# A nanobody against a DUF2384 domain-containing protein

Our target is a DUF2384 domain-containing protein from Oxalobacteraceae: MTSATASKIPLPELESAIETLAIQVFKMVQESGNPAGFDASSWVRHWIHLPLPALGGKTPASYLSSSEGRRFISNVLAMTQSGAYA

Our starting nanobody, numbered sequentially along its chain, is: QVQLVESGGGLVQAGGSLRLSCAASGSIDGIDRMGWYRQAPGKERELVAAIDLYSDSTYYADSVKGRFTISRDNAKNTVYLQMNSLKPEDTAVYYCAADEPLFGKTYWGQGTQVTVSS

The two are predicted to dock like this:
Amino acid sequence: MTSATASKIPLPELESAIETLAIQVFKMVQESGNPAGFDASSWVRHWIHLPLPALGGKTPASYLSSSEGRRFISNVLAMTQSGAYA
Amino acid sequence: QVQLVESGGGLVQAGGSLRLSCAASGSIDGIDRMGWYRQAPGKERELVAAIDLYSDSTYYADSVKGRFTISRDNAKNTVYLQMNSLKPEDTAVYYCAADEPLFGKTYWGQGTQVTVSS
């Protein structure tokens, strides 16, 4: 049996991915303004279920089952803020 | 675009109370946080209180903790600031703010004057 098959997305690993994204979001808000009264974890839980045009209408949650997908979504999230420089 | 309309400011004696209201209208999708800032003459605008619109997590400046309470009414897209035990040092123009923190974008109200006399 392979460890990759046994490591498919159990709920604790999904929660860890959400926590990692929340840390990223908190830092982005901290760098761009004032994080007081902003709940990054709640924002991520809401955001990962939104259909995004950048994903062809798919949700960020649909990519979180693999490390490649999680890295991709982290990059999408980072690019969301870069629109402020365009 | 988001429009913010503040109300409830005025003149009050020290120890008194006021309740500020801020109604948000327009394209409110994407607004994650609302709050109140204040600016006294010759001072920088400072954050007084904020509330996260998804979780209701709140923030208060140390100078107002225990005296001010931020709350909201989801059905009306309205936030309130209940200000109790007011002091002359609370005298300022109070501004409602609504923002999309991830984008660094903040919408501001026009401000409402609060004056606390001794």
């Amino acid at each position: 049996m392979t460890s990759a098959t046994a490591s498919k997305i159990p709920l604790p690993e999904l929660e860890s991915a959400i926590e990692t994204l929340a840390i990223q979001v908190f830092k982005m808000v901290q760098e761009s303004g004032n994080p007081a009264g902003f709940d990054a974890s709640s924002w991520v839980r809401h955001w990962i279920h939104l259909p995004l045009p950048a994903l062809g209408g798919k949700t960020p949650a649909s990519y979180l089952s693999s490390s490649e997908g999680r890295r991709f979504i982290s990059n999408v999230l980072a690019m969301t803020q870069s629109g402020a420089y365009a | 675009q988001v429009q913010l309309v503040e109300s409830g400011g005025g003149l009050v004696q020290a120890g008194g109370s006021l309740r500020l209201s801020c109604a948000a209208s327009g394209s409110i999708d994407g607004i994650d946080r609302m709050g109140w800032y204040r600016q006294a003459p010759g001072k920088e605008r400072e954050l007084v209180a904020a509330i996260d619109l998804y979780s209701d997590s709140t923030y208060y400046a140390d100078s107002v903790k225990g005296r001010f309470t931020i709350s909201r009414d989801n059905a009306k897209n309205t936030v309130y600031l209940q200000m109790n035990s007011l002091k002359p040092e609370d005298t300022a123009v109070y501004y409602c703010a609504a923002d999309e923190p991830l984008f660094g974008k903040t919408y501001w109200g026009q401000g409402t004057q609060v004056t606390v006399s001794s």

Every structure and binding effect here is computed, and none is measured.

## Around the target's V29 and F38

We begin with D32S+P101V+L102Y. The binder's D32, in CDR1, touches target F38 and hydrogen-bonds to W43. In CDR3, P101 rests on target V29 and F38, and L102 on M28, V29 and W43. The variant is predicted to perform far worse than the starting design, our incumbent. No reliable pose emerges, so we cannot single out a cause.

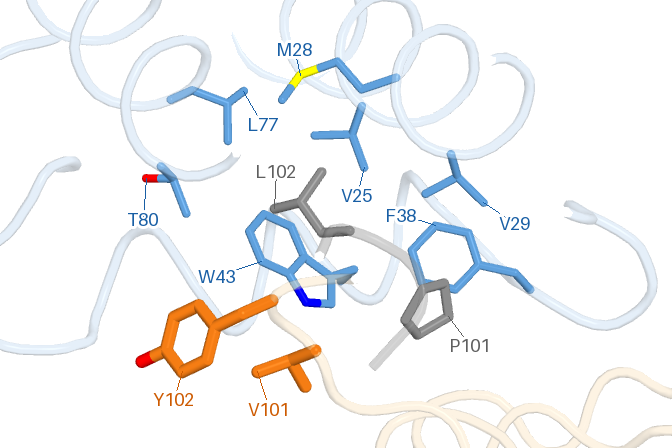
L102Y and P101V on the earlier pose near target V29, F38 and W43, with old side chains gray, new ones orange and target residues blue. Dashes in these pictures mark polar contacts in a single prediction; the text counts only contacts that most of the models share.

Next comes P101T alone, replacing a proline whose backbone also hydrogen-bonds to the target's S32. The modelled complex appears more stable than the incumbent, and we keep the edit. Threonine still touches target V29 and F38, but the backbone bond disappears, as does binder D32's bond to W43. The contacts don't explain the gain.

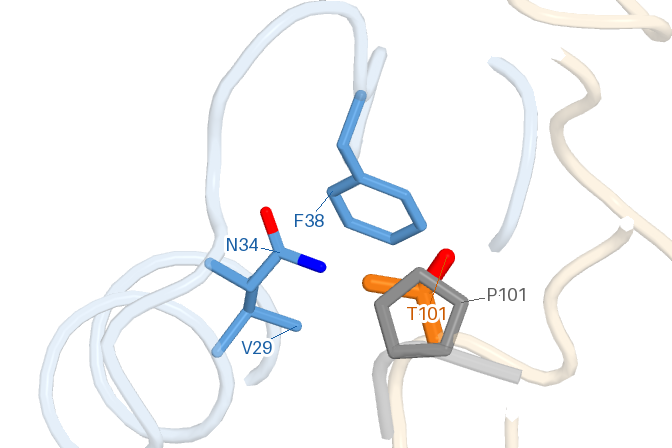
P101T beside target V29, N34 and F38.

Now consider S57R+T101V. The binder's S57, in CDR2, only grazes target G37 and D39, while T101 sits against V29 and F38. In terms of predicted binding, this is an improvement, and both edits stay. Arginine lies along target G37 and D39, forming a salt bridge with D39 and a hydrogen bond to F38's backbone. Valine keeps threonine's contacts, and binder D32 regains its bond to W43. Charge pairing and a better hydrophobic match could each contribute.

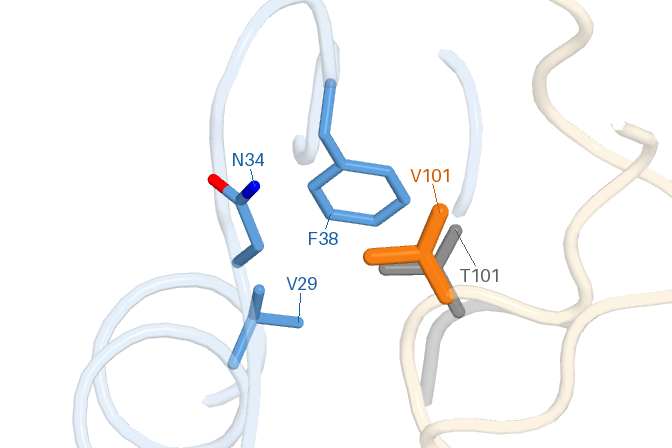
T101V beside target V29, N34 and F38.

## The target's N34–D39 loop and neighboring helices

With R33E+Y59R, we edit the binder's R33, which hydrogen-bonds to the backbone of target N34 and A36, and Y59, which leans on A36. This form is expected to perform far worse than the incumbent, and its placement is uncertain. Glutamate cannot donate hydrogen bonds as arginine does, a plausible cost, though losing the tyrosine may matter too.

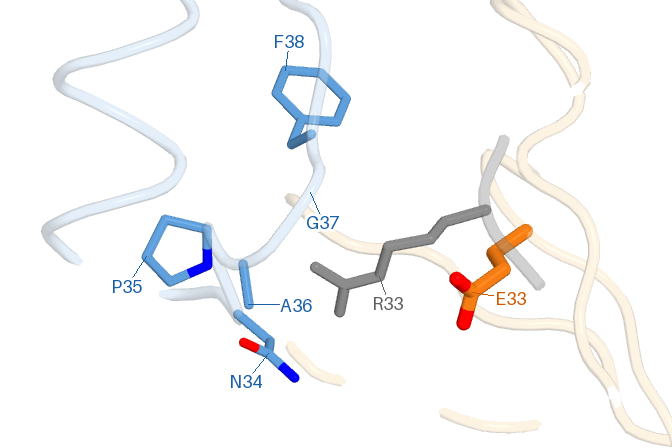
R33E beside the target loop from N34 to F38.

The next design is L53G+D56G+L102Y. The binder's L53 and D56 make no steady contact, while L102 touches target M28, W43 and Q81. The variant is predicted to perform far worse than the incumbent. The tyrosine reaches target L77 and bonds to its backbone, but contact with Q81 goes, and binder D32 slips off F38. Two glycines may loosen CDR2, although this design doesn't isolate them.

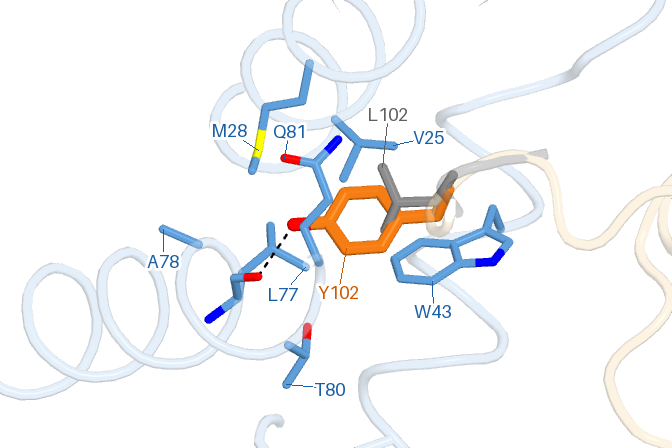
L102Y among target M28, W43, L77 and Q81.

In D52T+S55D+V101I, the binder's D52 starts out bonded to target D39's backbone, S55 to its side chain, and V101 resting on V29 and F38. The modelled complex appears far less stable than the incumbent. Isoleucine keeps valine's contacts, but threonine finds no steady partner and the new aspartate merely brushes target S42. Losing the grip on D39, perhaps through charge repulsion, is a likely reason.

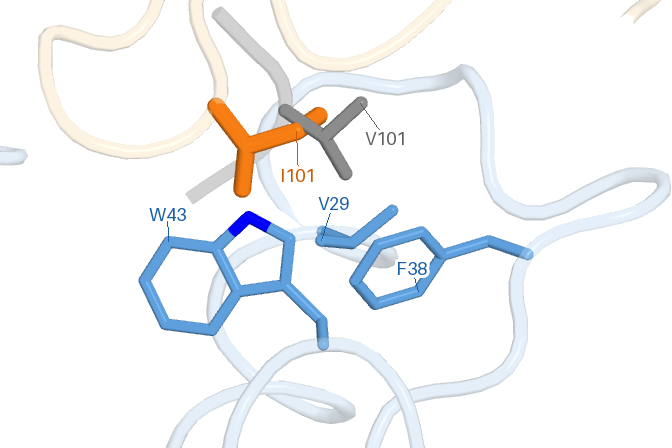
V101I near target V29, F38 and W43, with the old binder laid onto the new pose.

We turn to D32R+Y54F+Y59F. The binder's D32 contacts target F38 and W43, Y54 lies against S42, W43 and H46, hydrogen-bonding to the histidine, and Y59 touches A36. For predicted binding, this is a large step backward. Arginine bonds to target S42 and still touches W43 but leaves F38. Binder F59 holds A36, while F54 keeps only H46, with no hydroxyl to bond to it. CDR3 also loses contact with target Q81, so the cost may be shared.

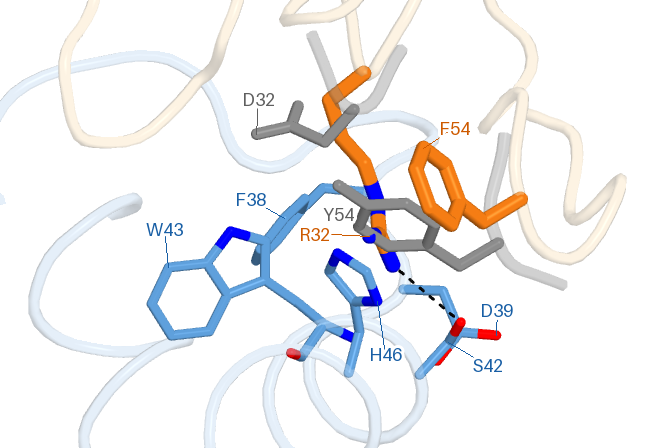
D32R and Y54F near target F38, S42, W43 and H46.

R57K+L102T replaces the binder arginine paired with target D39 and the leucine against M28, W43 and Q81. This form is expected to perform far worse than the incumbent, and it settles into no dependable pose. Lysine keeps the charge but has fewer hydrogen-bond donors, and threonine offers less hydrophobic surface. Either could be responsible.

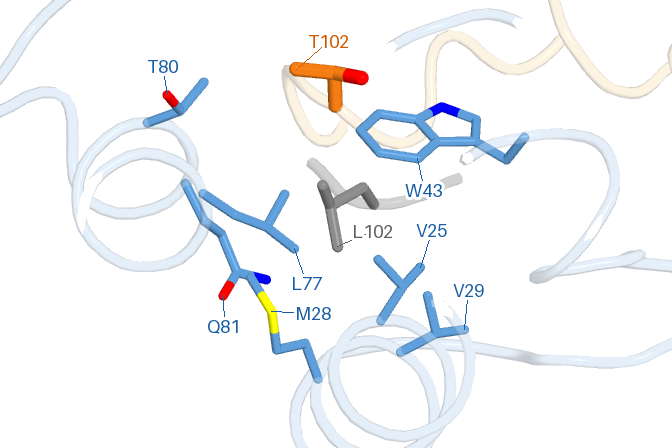
L102T on the earlier pose near target M28, W43 and Q81.

## The binder's loops around target W43

Now take D32S+D99E+L102Y. The binder's D32 touches target F38 and W43, D99 has no steady partner, and L102 meets M28, W43 and Q81. The variant is predicted to perform better than the incumbent, and we carry all three edits forward.

Serine only grazes the target, and glutamate makes no steady contact. Tyrosine, however, spreads across target V25, M28, W43, L77 and Q81, bonding to L77's backbone while its own backbone holds Q81. An aromatic ring with a polar tip plausibly suits this hydrophobic patch. Yet the same edit appears in two earlier designs that fare badly, so any benefit seems to depend on its companions.

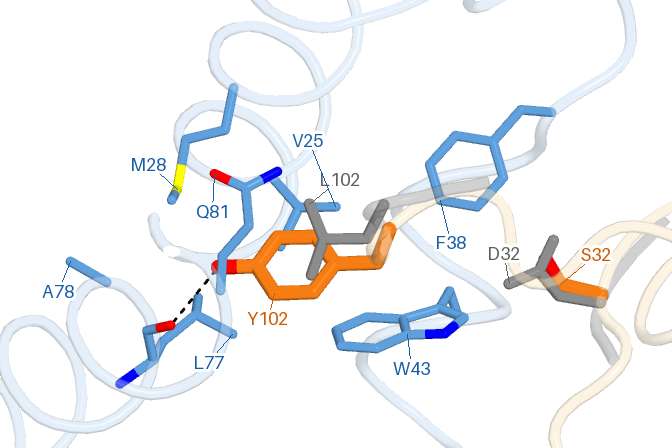
L102Y and D32S near target M28, F38, W43 and L77.

S32V+D52P+Y54H edits the binder's S32, lightly touching target F38 and W43, along with D52 at D39 and Y54 against S42, W43 and H46. The modelled complex appears far less stable than the incumbent, with no trustworthy pose. Proline may distort CDR2, and histidine may cover less of the target helix.

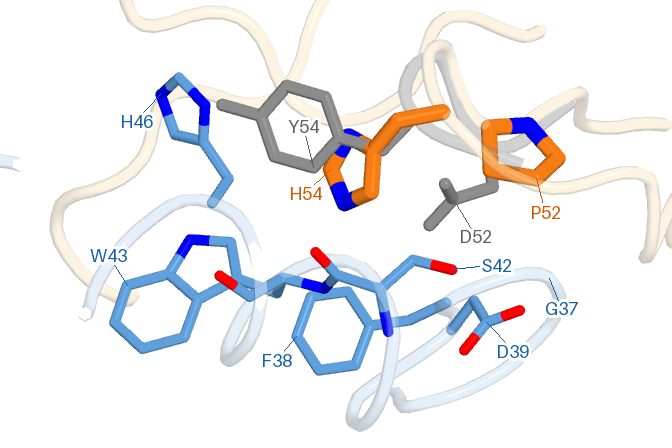
Y54H and D52P on the earlier pose near target D39, S42, W43 and H46.

Then we have V101D, at the binder valine against target V29 and F38. In terms of predicted binding, it is a large step backward, and the pose becomes uncertain. Here the edit stands alone. Proline, threonine, valine and isoleucine can all contact this patch, so the likely problem is burying a charge against hydrophobic side chains.

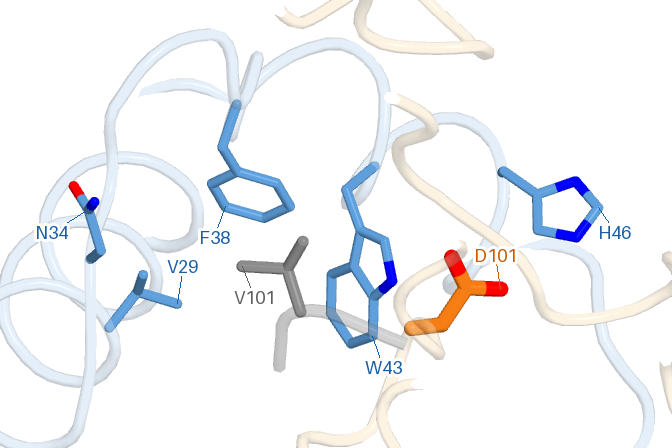
V101D on the earlier pose near target V29 and F38.

## From the target's loop across to T80 and Q81

In S55R+F103Y, the binder's S55 begins bonded to target D39, and F103 rests on T80 and Q81. This form is expected to perform far worse than the incumbent. The pose shifts: arginine forms a salt bridge with target D39, and tyrosine trades Q81 for A84 and Y85. Meanwhile binder D52 loses D39, and R33 loses N34. The new contacts apparently fail to repay those displaced.

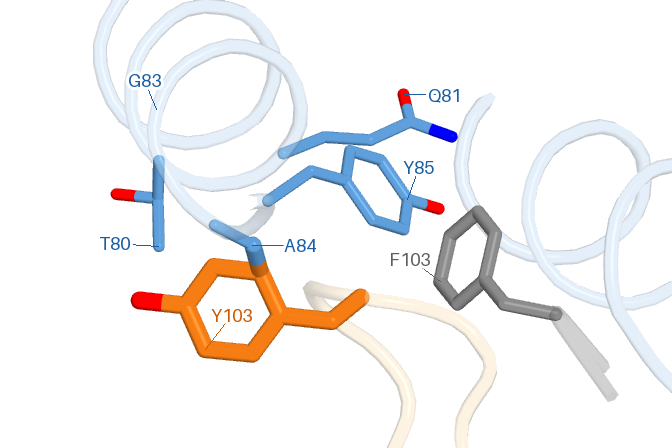
F103Y near target T80, Q81, A84 and Y85, with the old binder laid onto the new pose.

S32D+R33L changes the binder serine grazing target F38 and W43 and the arginine bonded to N34 and A36. The variant is predicted to perform far worse than the incumbent and cannot be placed reliably. Earlier incumbents accommodate the aspartate, so suspicion falls on leucine, whose side chain cannot hydrogen-bond.

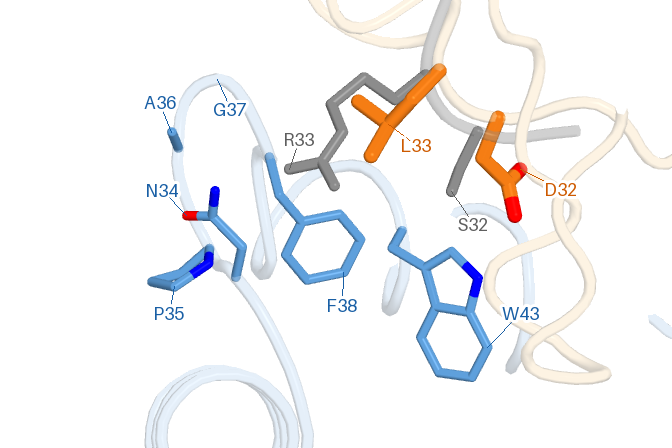
R33L and S32D on the earlier pose near target N34, A36, F38 and W43.

D52G+Y59F alters the binder's contacts with target D39 and A36, respectively. The modelled complex appears far less stable than the incumbent, and its pose is unresolved. We have seen phenylalanine keep the A36 contact, which points tentatively to the loss of binder D52.

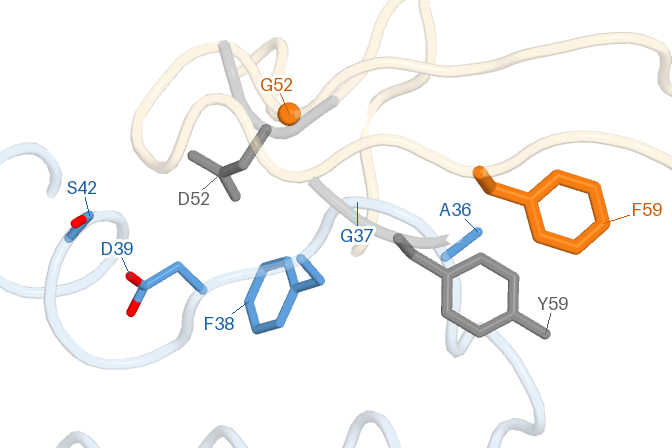
D52G and Y59F near target A36, G37 and D39.

S55K+Y102A replaces the binder serine bonded to target D39 and the tyrosine spanning V25, M28, W43, L77 and Q81. For predicted binding, it is a large step backward, without a convincing pose. Alanine would leave that patch mostly bare, and lysine may be too long for serine's place.

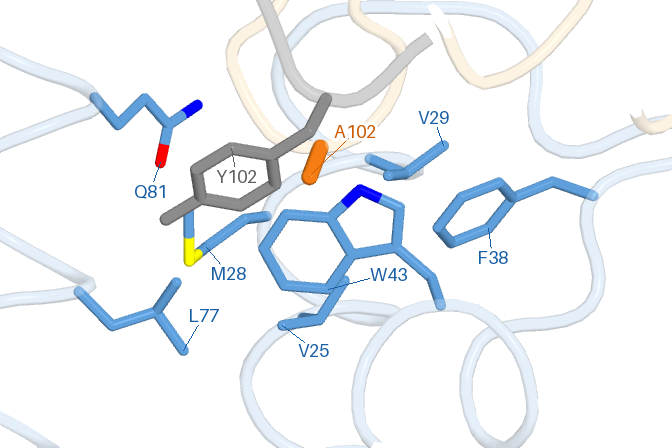
Y102A near target V25, M28, W43, L77 and Q81.

S32D+V101P+Y102L restores three starting residues, where the binder's serine grazes target F38 and W43, valine meets V29 and F38, and tyrosine reaches V25 and L77. This form is expected to perform far worse than the incumbent. The original contacts return, but those with target V25 and L77 vanish, and binder D52 sits close to the like-charged D39. Lost coverage and repulsion may both contribute.

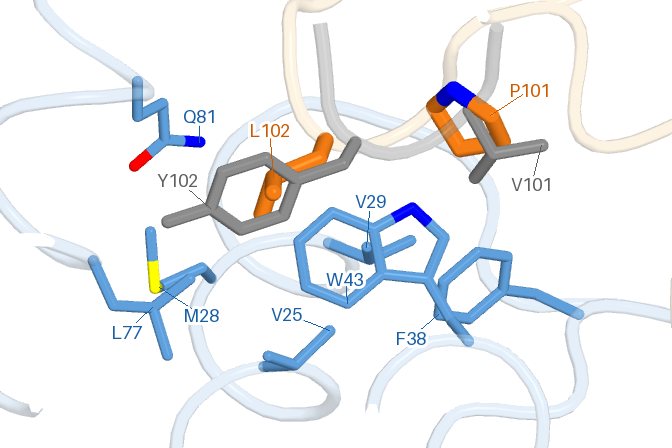
Y102L and V101P near target V25, V29, F38 and L77.

## The interface as a whole

The best design carries D32S+S57R+D99E+P101V+L102Y. It has a confidently modelled interface and is predicted to bind far better than the start: QVQLVESGGGLVQAGGSLRLSCAASGSIDGISRMGWYRQAPGKERELVAAIDLYSDRTYYADSVKGRFTISRDNAKNTVYLQMNSLKPEDTAVYYCAAEEVYFGKTYWGQGTQVTVSS

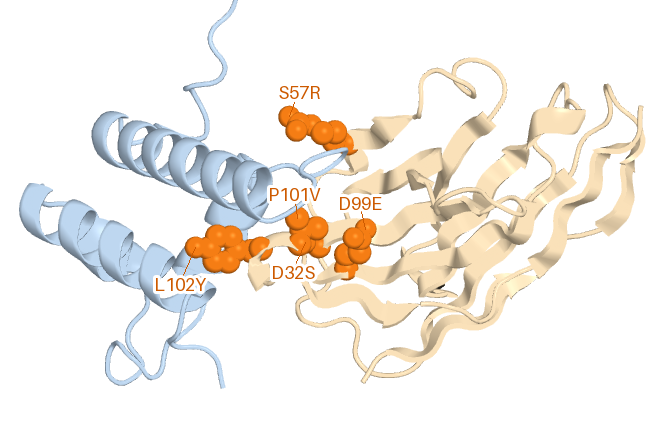
The final complex, target pale blue and binder pale orange, with side chains that differ from the start as orange spheres.

So what does this target want? In CDR3, the predictions favor a compact, uncharged residue at 101 against target V29 and F38. They favor tyrosine at 102 across V25, M28, W43, L77 and Q81, in a design that also has binder S32 and E99, and phenylalanine at 103 against T80 and Q81.

Along the target's loop, they favor hydrogen bonding: binder R33 to the N34 and A36 backbone, D52 and the small S55 to D39, and R57 to F38's backbone. R57's salt bridge is absent from the final model, so its reach may matter as much as its charge. The binder's Y54 and Y59 supply aromatic cover for target S42, W43, H46 and A36.

The clearest thing the predictions disfavor is aspartate at binder position 101. On the weaker evidence of combined edits, they also disfavor replacing R33, D52, Y54 or S55, shrinking residue 102, and adding glycines to CDR2.